The target was a MarR family transcriptional regulator from Mycobacteriales, possibly a single domain of it: MADSDGQGHLSIDRVYDARRGEGAEGVPDGAATFLVDRLWPRGVKKTDLRLTGWPRELTPSTTLRRQLHDGTLTWEQFGDAYRAELDGRHSAGELDDILTLLRQTLSERDVVLLFAGRDTVHTHARVLEDWLDGVL

The starting binder was an antibody Fv with a heavy chain (HC) and a light chain (LC): VH: EVQLVESGGGLVQPGGSLRLSCAASGFDFNLYKMSWVRQAPGKGPEWVANIKAQSGLTHYVDSVKGRFTISRDNAKNSLYLQMNSLRAEDTAVYYCARTDYVVGSEAYWGQGTLVTVSS VL: DIQMTQSPSSLSASVGDRVTVTCRASEFVEQDLNWYQQKPGKAPKVLIYAASNLQSGVPSRFSGSGSGTDFTLTISSLQPEDFATYYCQQYWKYPITFGQGTKLEIK

Predicted complex (target, then binder):
């Protein structure tokens, strides 16, 4: 549903919560879904998600994911580094096509960014959502 | 449905030039990165170049840098490959290809146009 | 450049056989690997993307696995229409590269 500017709403949801029940507890029928994990979620069938896109270029680099996993970076350090990766890709023109797709999609419907991680507070999807709010 | 139709192939002498075209239909051309992929007789495919939809940012395989120029005209739903200083090893079928936001690389291909570089 | 090495280069099999083709990348590509099928006189067609995801319309007898450098395409019960050449492709870094192919022939 478009907001007061005719623009849909950008949100995040955990992929396992979104696929739990198609309908009332799943992704709303009007929304476009984008997977924002680098790797395909374990145990999820393609038919469960009906993705509009899987933009690997919006995900944290493999290096950053390993550094967060092995404790080399704190969450706050990871968030700063991930924003820096996004800024660098954006300034290099690497994200122009996916940002255009997201803007066009938001002009018509809600967009949900899907992630697999168990921690719904410390998730790269929130960092990405905030970053996208600033550039879309 | 996605349709990609290549044209402009033919026989050309070494050192010559040729311009390939690809007419696209069935999708919003303005949203998709496009590629040229070639395949020499009896060989596997070789990715040649791509071009982003909005910025026009390009990448090339090293063997064609400085000789080939990929371009697009979004108003005409068309992709081009200008090939200069052609060599015998450029002989191949040249495919126009579109990327996909889920597949992540070339998902839709035309049927190709044959380029033969020989004396 | 990342070299993609396929094995075997050719293979003879009968309808109903289980067929396995391998692809090795010279550098880490995580799961940025697609499998393509090509029949004579036709363009390649994507079968598997991101190492293991079946493209829409591809029969479930095709499957892909692997991560990092070693990848496998499996056909669980070969059908007459599966006789073709198969290519792996990495898109981890530029230049994008394909394997040399595995030709699957009727026995």
């Amino acid at each position: 549903m478009a907001d007061s500017d005719g623009q849909g709403h950008l949100s995040i949801d955990r992929v396992y919560d979104a696929r739990r029940g198609e309908g009332a507890e799943g992704v709303p029928d009007g929304a476009a879904t984008f997977l924002v994990d680098r790797l395909w979620p374990r145990g999820v069938k393609k038919t469960d998600l009906r993705l509009t896109g899987w933009p690997r270029e919006l995900t944290p680099s493999t290096t950053l994911r390993r550094q967060l996993h092995d404790g080399t970076l704190t969450w706050e350090q990871f968030g700063d580094a991930y924003r820096a990766e996004l800024d660098g890709r954006h300034s290099a023109g690497e994200l122009d096509d996916i940002l255009t797709l997201l803007r066009q999609t938001l002009s018509e419907r809600d967009v949900v960014l899907l992630f697999a991680g168990r921690d719904t507070v410390h998730t790269h999807a929130r960092v990405l959502e905030d970053w996208l709010d600033g550039v879309l | 449905e996605v349709q990609l139709v290549e044209s402009g192939g033919g026989l050309v002498q070494p050192g010559g030039s040729l311009r390939l075209s690809c007419a696209a239909s069935g999708f919003d051309f303005n949203l998709y990165k496009m590629s040229w992929v070639r395949q020499a007789p009896g060989k596997g495919p070789e990715w040649v170049a791509n071009i982003k939809a909005q910025s026009g940012l390009t990448h090339y395989v090293d063997s064609v840098k400085g000789r080939f120029t990929i371009s697009r005209d979004n108003a005409k739903n068309s992709l081009y490959l200008q090939m200069n200083s052609l060599r015998a090893e450029d002989t191949a079928v040249y495919y126009c290809a579109r990327t996909d936001y889920v597949v992540g690389s070339e998902a839709y291909w035309g049927q190709g146009t044959l380029v033969t570089v020989s004396s | 450049d990342i070299q993609m090495t396929q094995s075997p280069s050719s293979l003879s099999a009968s309808v109903g056989d289980r067929v396995t083709v391998t692809c090795r990348a010279s550098e880490f590509v995580e799961q940025d690997l697609n499998w393509y099928q090509q029949k004579p006189g036709k363009a390649p067609k994507v079968l598997i993307y991101a190492a293991s995801n079946l493209q829409s319309g591809v029969p479930s007898r095709f499957s892909g696995s692997g991560s990092g450098t070693d990848f496998t395409l499996t056909i669980s019960s070969l059908q007459p229409e599966d006789f073709a050449t198969y290519y792996c492709q990495q898109y981890w870094k530029y230049p994008i590269t394909f394997g040399q192919g595995t030709k699957l022939e009727i026995k």

Residues are numbered sequentially along each chain, and those without an HC or LC label belong to the target. Nothing was tested at the bench: all structures and effects on binding are a model's predictions.

The site spanned loops and helices. The HC lay against the helical stretch from Glu94 to Gln104, and its CDR-H3 ran along Gly53 to Arg56. The LC covered Arg38, Leu39, Trp40, Lys46 and Trp54, and reached Thr62 and Arg65. Each round mutated the current lead, initially the starting design, and was compared with it.

Round 1 changed HC Thr58 to Gln in CDR-H2, and the model rated the result much less likely to bind. Neither residue made steady contact with the target, so the contacts did not explain the drop. Threonine's branched side chain may have supported the loop's shape. The mutation was discarded.

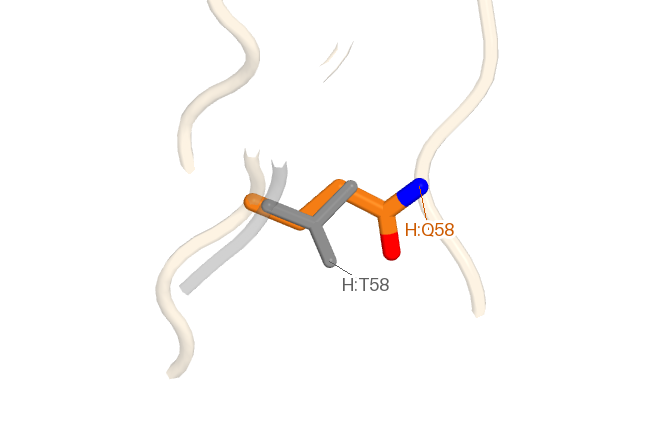
HC Thr58 to Gln, with no target residue near enough to draw; close-ups show the old side chain in gray, the new in orange and target residues in blue. Throughout, dashed lines are the polar contacts of just the one model drawn; the text counts only contacts that most of the models share.

In round 2, HC Asp28 to Lys in CDR-H1 made the design more likely to bind, by the model. The aspartate had only grazed Gln104, whereas the lysine formed a salt bridge with Glu108, one helical turn further on. A longer side chain of opposite charge probably turned an idle edge position into a useful one. This variant became the current lead.

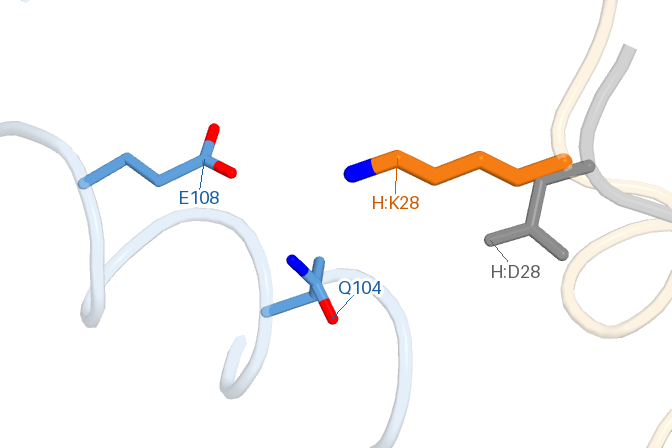
HC Asp28 to Lys, with target Gln104 and Glu108.

Round 3 tried HC Asn30 to Phe in the same loop, leaving the predicted likelihood of binding about the same. The asparagine had no lasting contact, and the ring merely brushed Gln104. HC Leu31 gained packing on Leu101, while HC Lys52 lost its packing on Glu94. The added bulk apparently found little to bury itself against, and it was not kept.

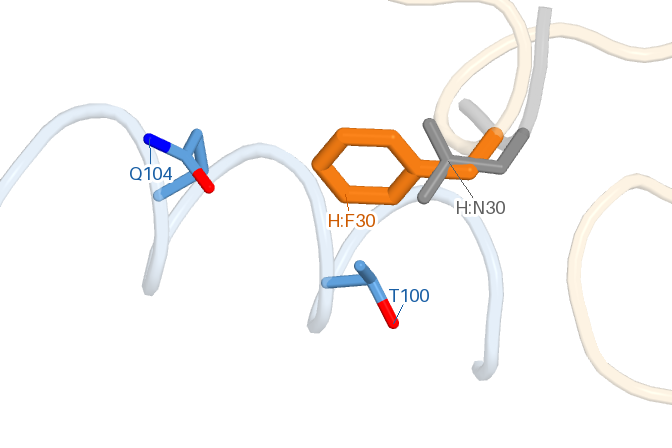
HC Asn30 to Phe, with target Thr100 and Gln104.

With LC Asn53 to Leu in CDR-L2, round 4 produced a design the model judged more likely to bind. The asparagine had rested on Trp40 alone, but the leucine lay against both Trp40 and Trp54. Next door, the backbone of LC Leu54 gained a hydrogen bond to Lys46. A nonpolar side chain plausibly suited these aromatic rings better than an amide did. The mutation joined the current lead.

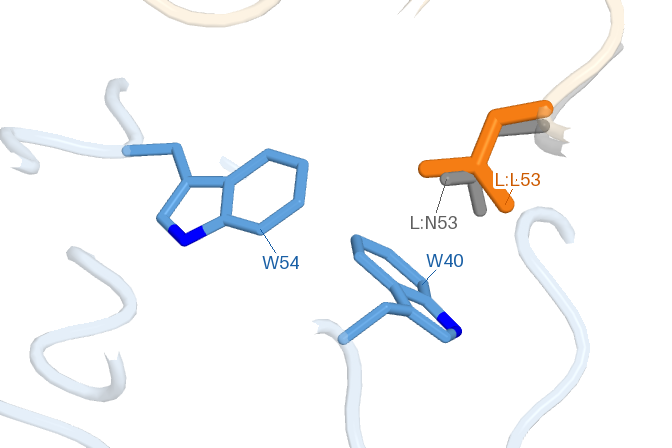
LC Asn53 to Leu, with target Trp40 and Trp54.

Round 5 took HC Val102 to Glu in CDR-H3, and binding became much less likely in the model. The valine had packed against Leu51 and Gly53. The glutamate kept the backbone hydrogen bond to Arg56 and formed a salt bridge with Lys46, but gave up that packing. Although HC Tyr101 and HC Ser55 picked up contacts, HC Lys28 lost its salt bridge to Glu108, HC Lys52 lost one to Asp96, and HC Leu31 left Gln104. A charge in this snug spot seems to have shifted the HC, so valine stayed.

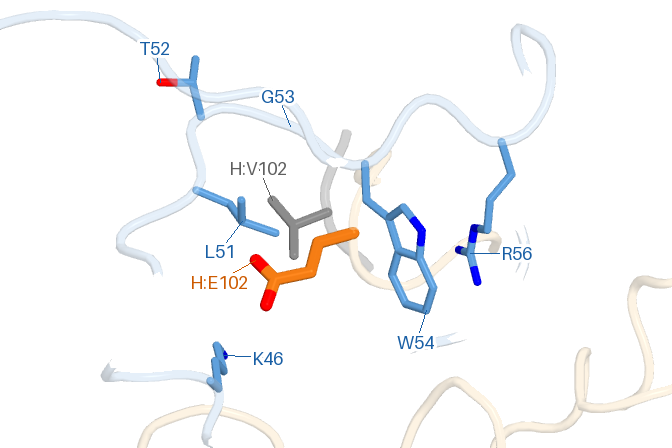
HC Val102 to Glu, with target Lys46, Leu51, Gly53 and Arg56 among the residues drawn.

Round 6 combined HC Gln54 to Lys with HC Thr58 to Gln, both in CDR-H2, and the pair was predicted to be less likely to bind. HC Lys54 retained the backbone hydrogen bond to Asp97, but lost the glutamine's packing on Thr100 and put a positive charge near Arg103. HC Gln58 again had no steady contact. The link from HC Lys52 to Asp96 disappeared, as did that from LC Leu54 to Lys46. Repulsion may have contributed, but HC Thr58 to Gln had already done harm alone, so the lysine could not be singled out. Both were dropped.

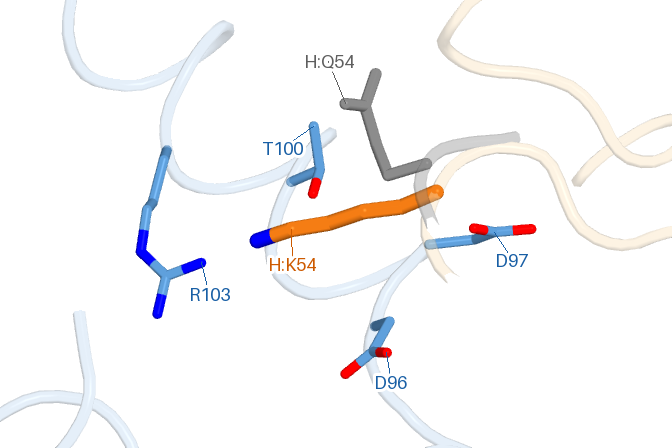
HC Gln54 to Lys, with target Asp96, Asp97, Thr100 and Arg103.

Round 7 paired HC Gln54 to Thr with LC Leu54 to Ile in CDR-L2. By the model, this design was about as likely to bind as the current lead. The threonine kept the backbone bond to Asp97, packed on Asp96 instead of Thr100, and added hydrogen bonds to Asp97 and Thr100. The isoleucine preserved the backbone bond to Lys46. New hydrogen bonds often gain little when they replace bonds to water, which may have applied here. Neither mutation was retained.

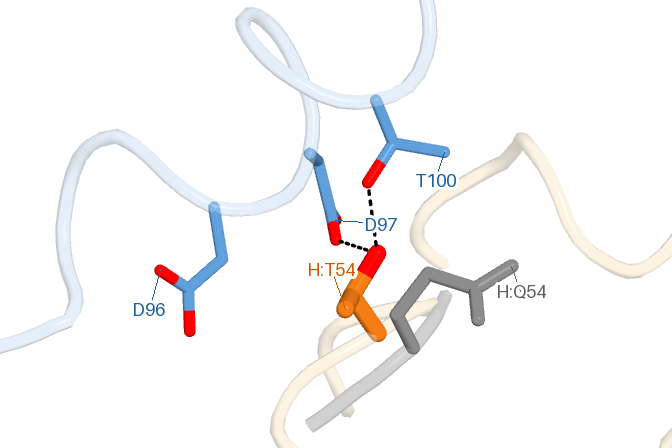
HC Gln54 to Thr, with target Asp96, Asp97 and Thr100.

HC Gln54 to Asn, in round 8, made no real difference to the modelled chance of binding. The shorter amide kept the glutamine's contacts and added hydrogen bonds to Asp97 and Thr100. Meanwhile, HC Lys52 lost its salt bridge to Asp96, and HC Ser55 traded a hydrogen bond to that residue for packing. The gains and losses may have cancelled, and glutamine remained.

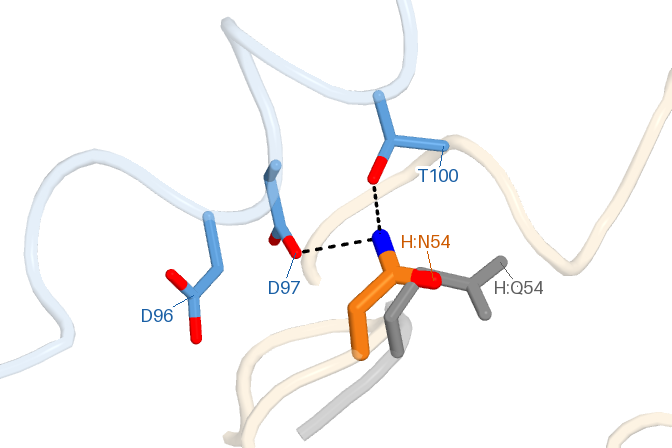
HC Gln54 to Asn, with target Asp96, Asp97 and Thr100.

In round 9, LC Gln55 to Trp in CDR-L2 left the design no more or less likely to bind, by the model. Both side chains only skimmed Lys46, although HC Val103 gained a backbone hydrogen bond to Arg56. The position seemed too peripheral to make use of a large ring, and the current lead stood.

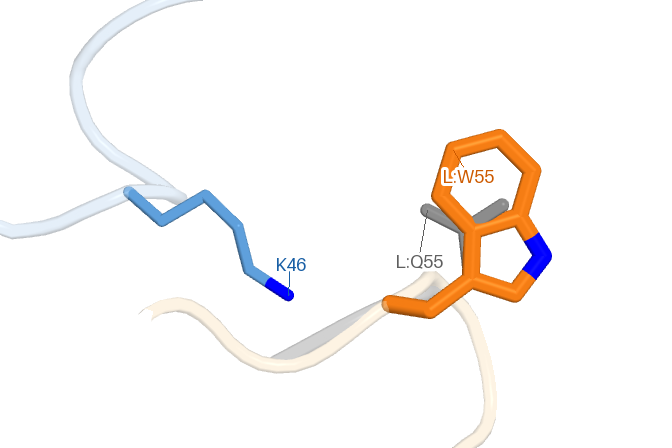
LC Gln55 to Trp, with target Lys46.

Round 10 shortened LC Leu54 to Val, and the predicted odds of binding held about level. The hydrogen bond to Lys46 persisted, as expected of a contact made through the backbone. The valine was not adopted.

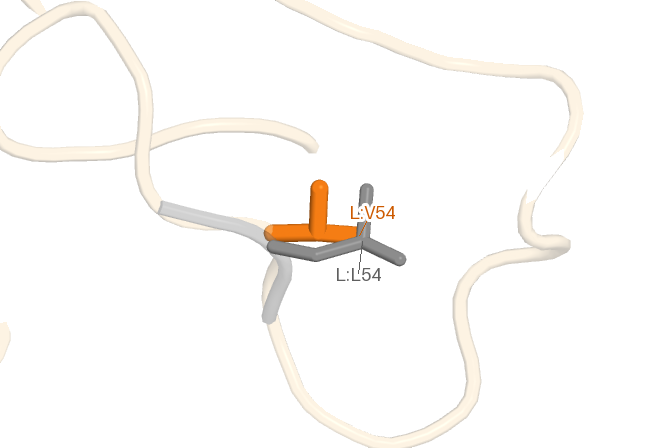
LC Leu54 to Val, with no target residue near enough to draw.

Round 11 introduced HC Leu31 to Phe in CDR-H1 and HC Tyr101 to Phe in CDR-H3, which together made binding less likely in the model. HC Phe31 added Leu101 to the leucine's contact with Gln104. HC Phe101 kept the tyrosine's backbone bond with Trp54 and its packing on Ile98 and Leu101, and also touched Asp97. However, the salt bridges from HC Lys28 to Glu108 and HC Lys52 to Asp96 were lost. The new packing may have displaced the HC along the helix, but neither mutation was tested alone. Both were set aside.

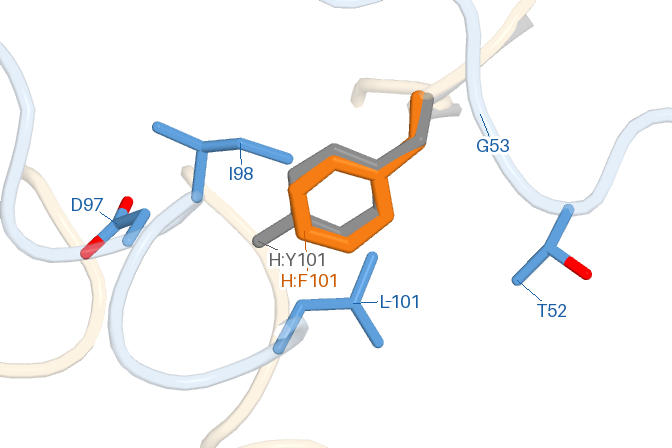
HC Tyr101 to Phe, with target Thr52, Gly53, Asp97, Ile98 and Leu101.

Round 12 tested LC Leu54 to Ile by itself, and the model found it about equally likely to bind. The backbone bond to Lys46 survived again, suggesting that these aliphatic side chains were interchangeable here. Leucine was kept.

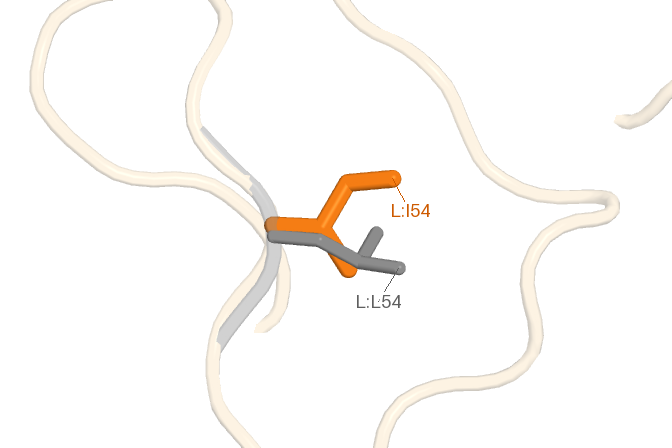
LC Leu54 to Ile, with no target residue near enough to draw.

After HC Tyr101 to Val in round 13, the design was far less likely to bind, by the model. The tyrosine had tied the two parts of the site together, its backbone bonding with Trp54 while its ring lay on Ile98 and Leu101. With valine, the model could not place the antibody reliably, so there were no new contacts to read. The smaller side chain probably could not fill the ring's space, and it was rejected.

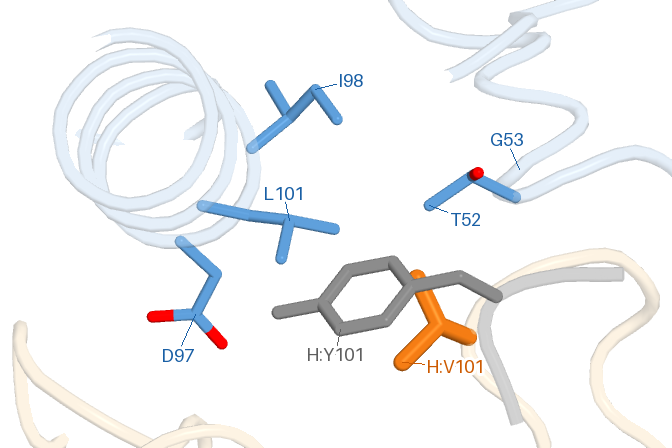
HC Tyr101 to Val, with target Thr52, Gly53, Asp97, Ile98 and Leu101.

Round 14 enlarged LC Ala50 to Trp in CDR-L2, giving a design predicted to be much less likely to bind. The alanine had sat against Trp54, and the tryptophan reached Leu39 as well. Yet LC Glu30 and LC Gln31 both lost their packing on Leu39, and LC Glu30 lost its salt bridge with Arg65. The ring appeared to crowd CDR-L1 away from the target, so alanine stayed.

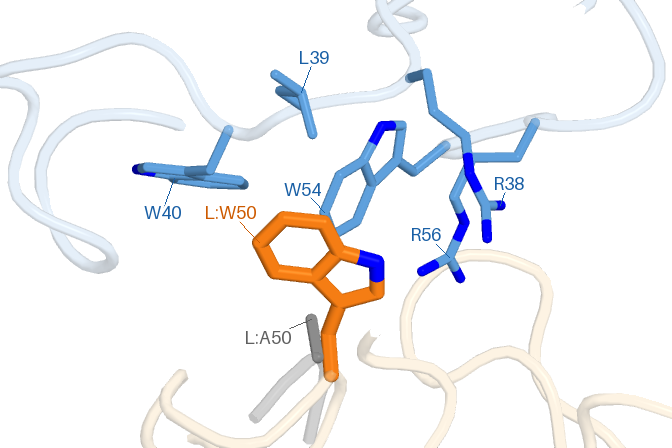
LC Ala50 to Trp, with target Arg38, Leu39, Trp40, Trp54 and Arg56.

Round 15 brought together HC Thr99 to Tyr in CDR-H3 and LC Gln31 to Glu in CDR-L1, and the model rated this design more likely to bind. The tyrosine lightly touched Glu57, where the threonine had made no steady contact. The glutamate packed on Leu39 as the glutamine had, and HC Val103 gained a backbone hydrogen bond to Arg56. That bond had also appeared in round 9 without benefit, so the contacts explained little. Extra negative charge may have suited the nearby arginines, or the tyrosine may have steadied CDR-H3, but their effects were not separated. Both were carried forward.

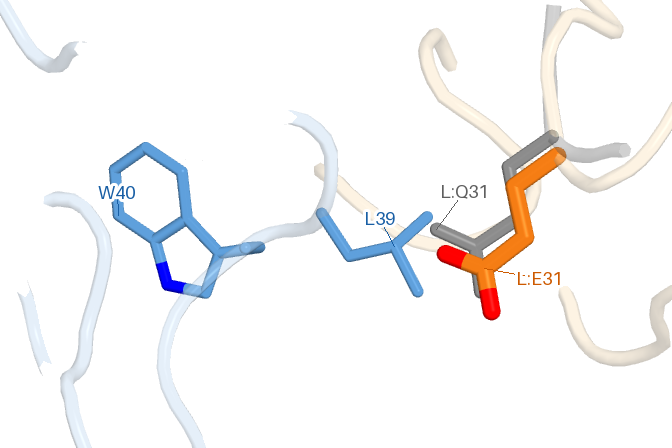
LC Gln31 to Glu, with target Leu39 and Trp40.

The best design overall carried HC Asp28 to Lys, HC Thr99 to Tyr, LC Gln31 to Glu and LC Asn53 to Leu. Its interface was confidently predicted, and by the model it was far more likely to bind than the starting design: VH: EVQLVESGGGLVQPGGSLRLSCAASGFKFNLYKMSWVRQAPGKGPEWVANIKAQSGLTHYVDSVKGRFTISRDNAKNSLYLQMNSLRAEDTAVYYCARYDYVVGSEAYWGQGTLVTVSS VL: DIQMTQSPSSLSASVGDRVTVTCRASEFVEEDLNWYQQKPGKAPKVLIYAASLLQSGVPSRFSGSGSGTDFTLTISSLQPEDFATYYCQQYWKYPITFGQGTKLEIK

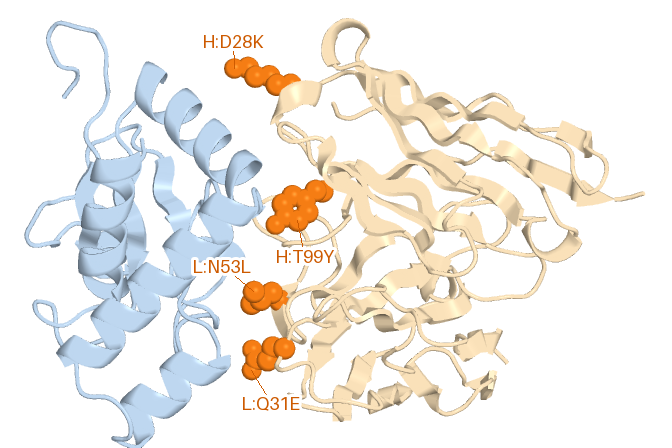
The final complex, with the target in pale blue, the binder in pale orange and the side chains that differ from the start as orange spheres.

Against this target, the predictions favor a closely packed center flanked by matched charges. The center calls for tyrosine at HC 101 against Ile98 and Leu101, a compact nonpolar residue at HC 102, and CDR-H3 backbone bonds to Trp54 and Arg56. Around Trp40 and Trp54, the model prefers leucine at LC 53 and a small residue at LC 50, alongside LC Tyr49. On the flanks, lysine at HC 28 meets Glu108, CDR-H2 holds Glu94 and Asp97, and acidic residues at LC 30 and LC 32 meet Arg38, with LC 30 also reaching Arg65. HC Tyr99 and LC Glu31 are supported only as a pair.

Neutral polar residues at HC 54 and aliphatic ones at LC 54 appear interchangeable, and aromatic rings at HC 30 or LC 55 offer no predicted gain. The predictions argue against shrinking HC 101, putting an acid at HC 102, adding bulk at LC 50, or replacing HC Thr58 with glutamine, and against new contacts that cost the packing and salt bridges already in place.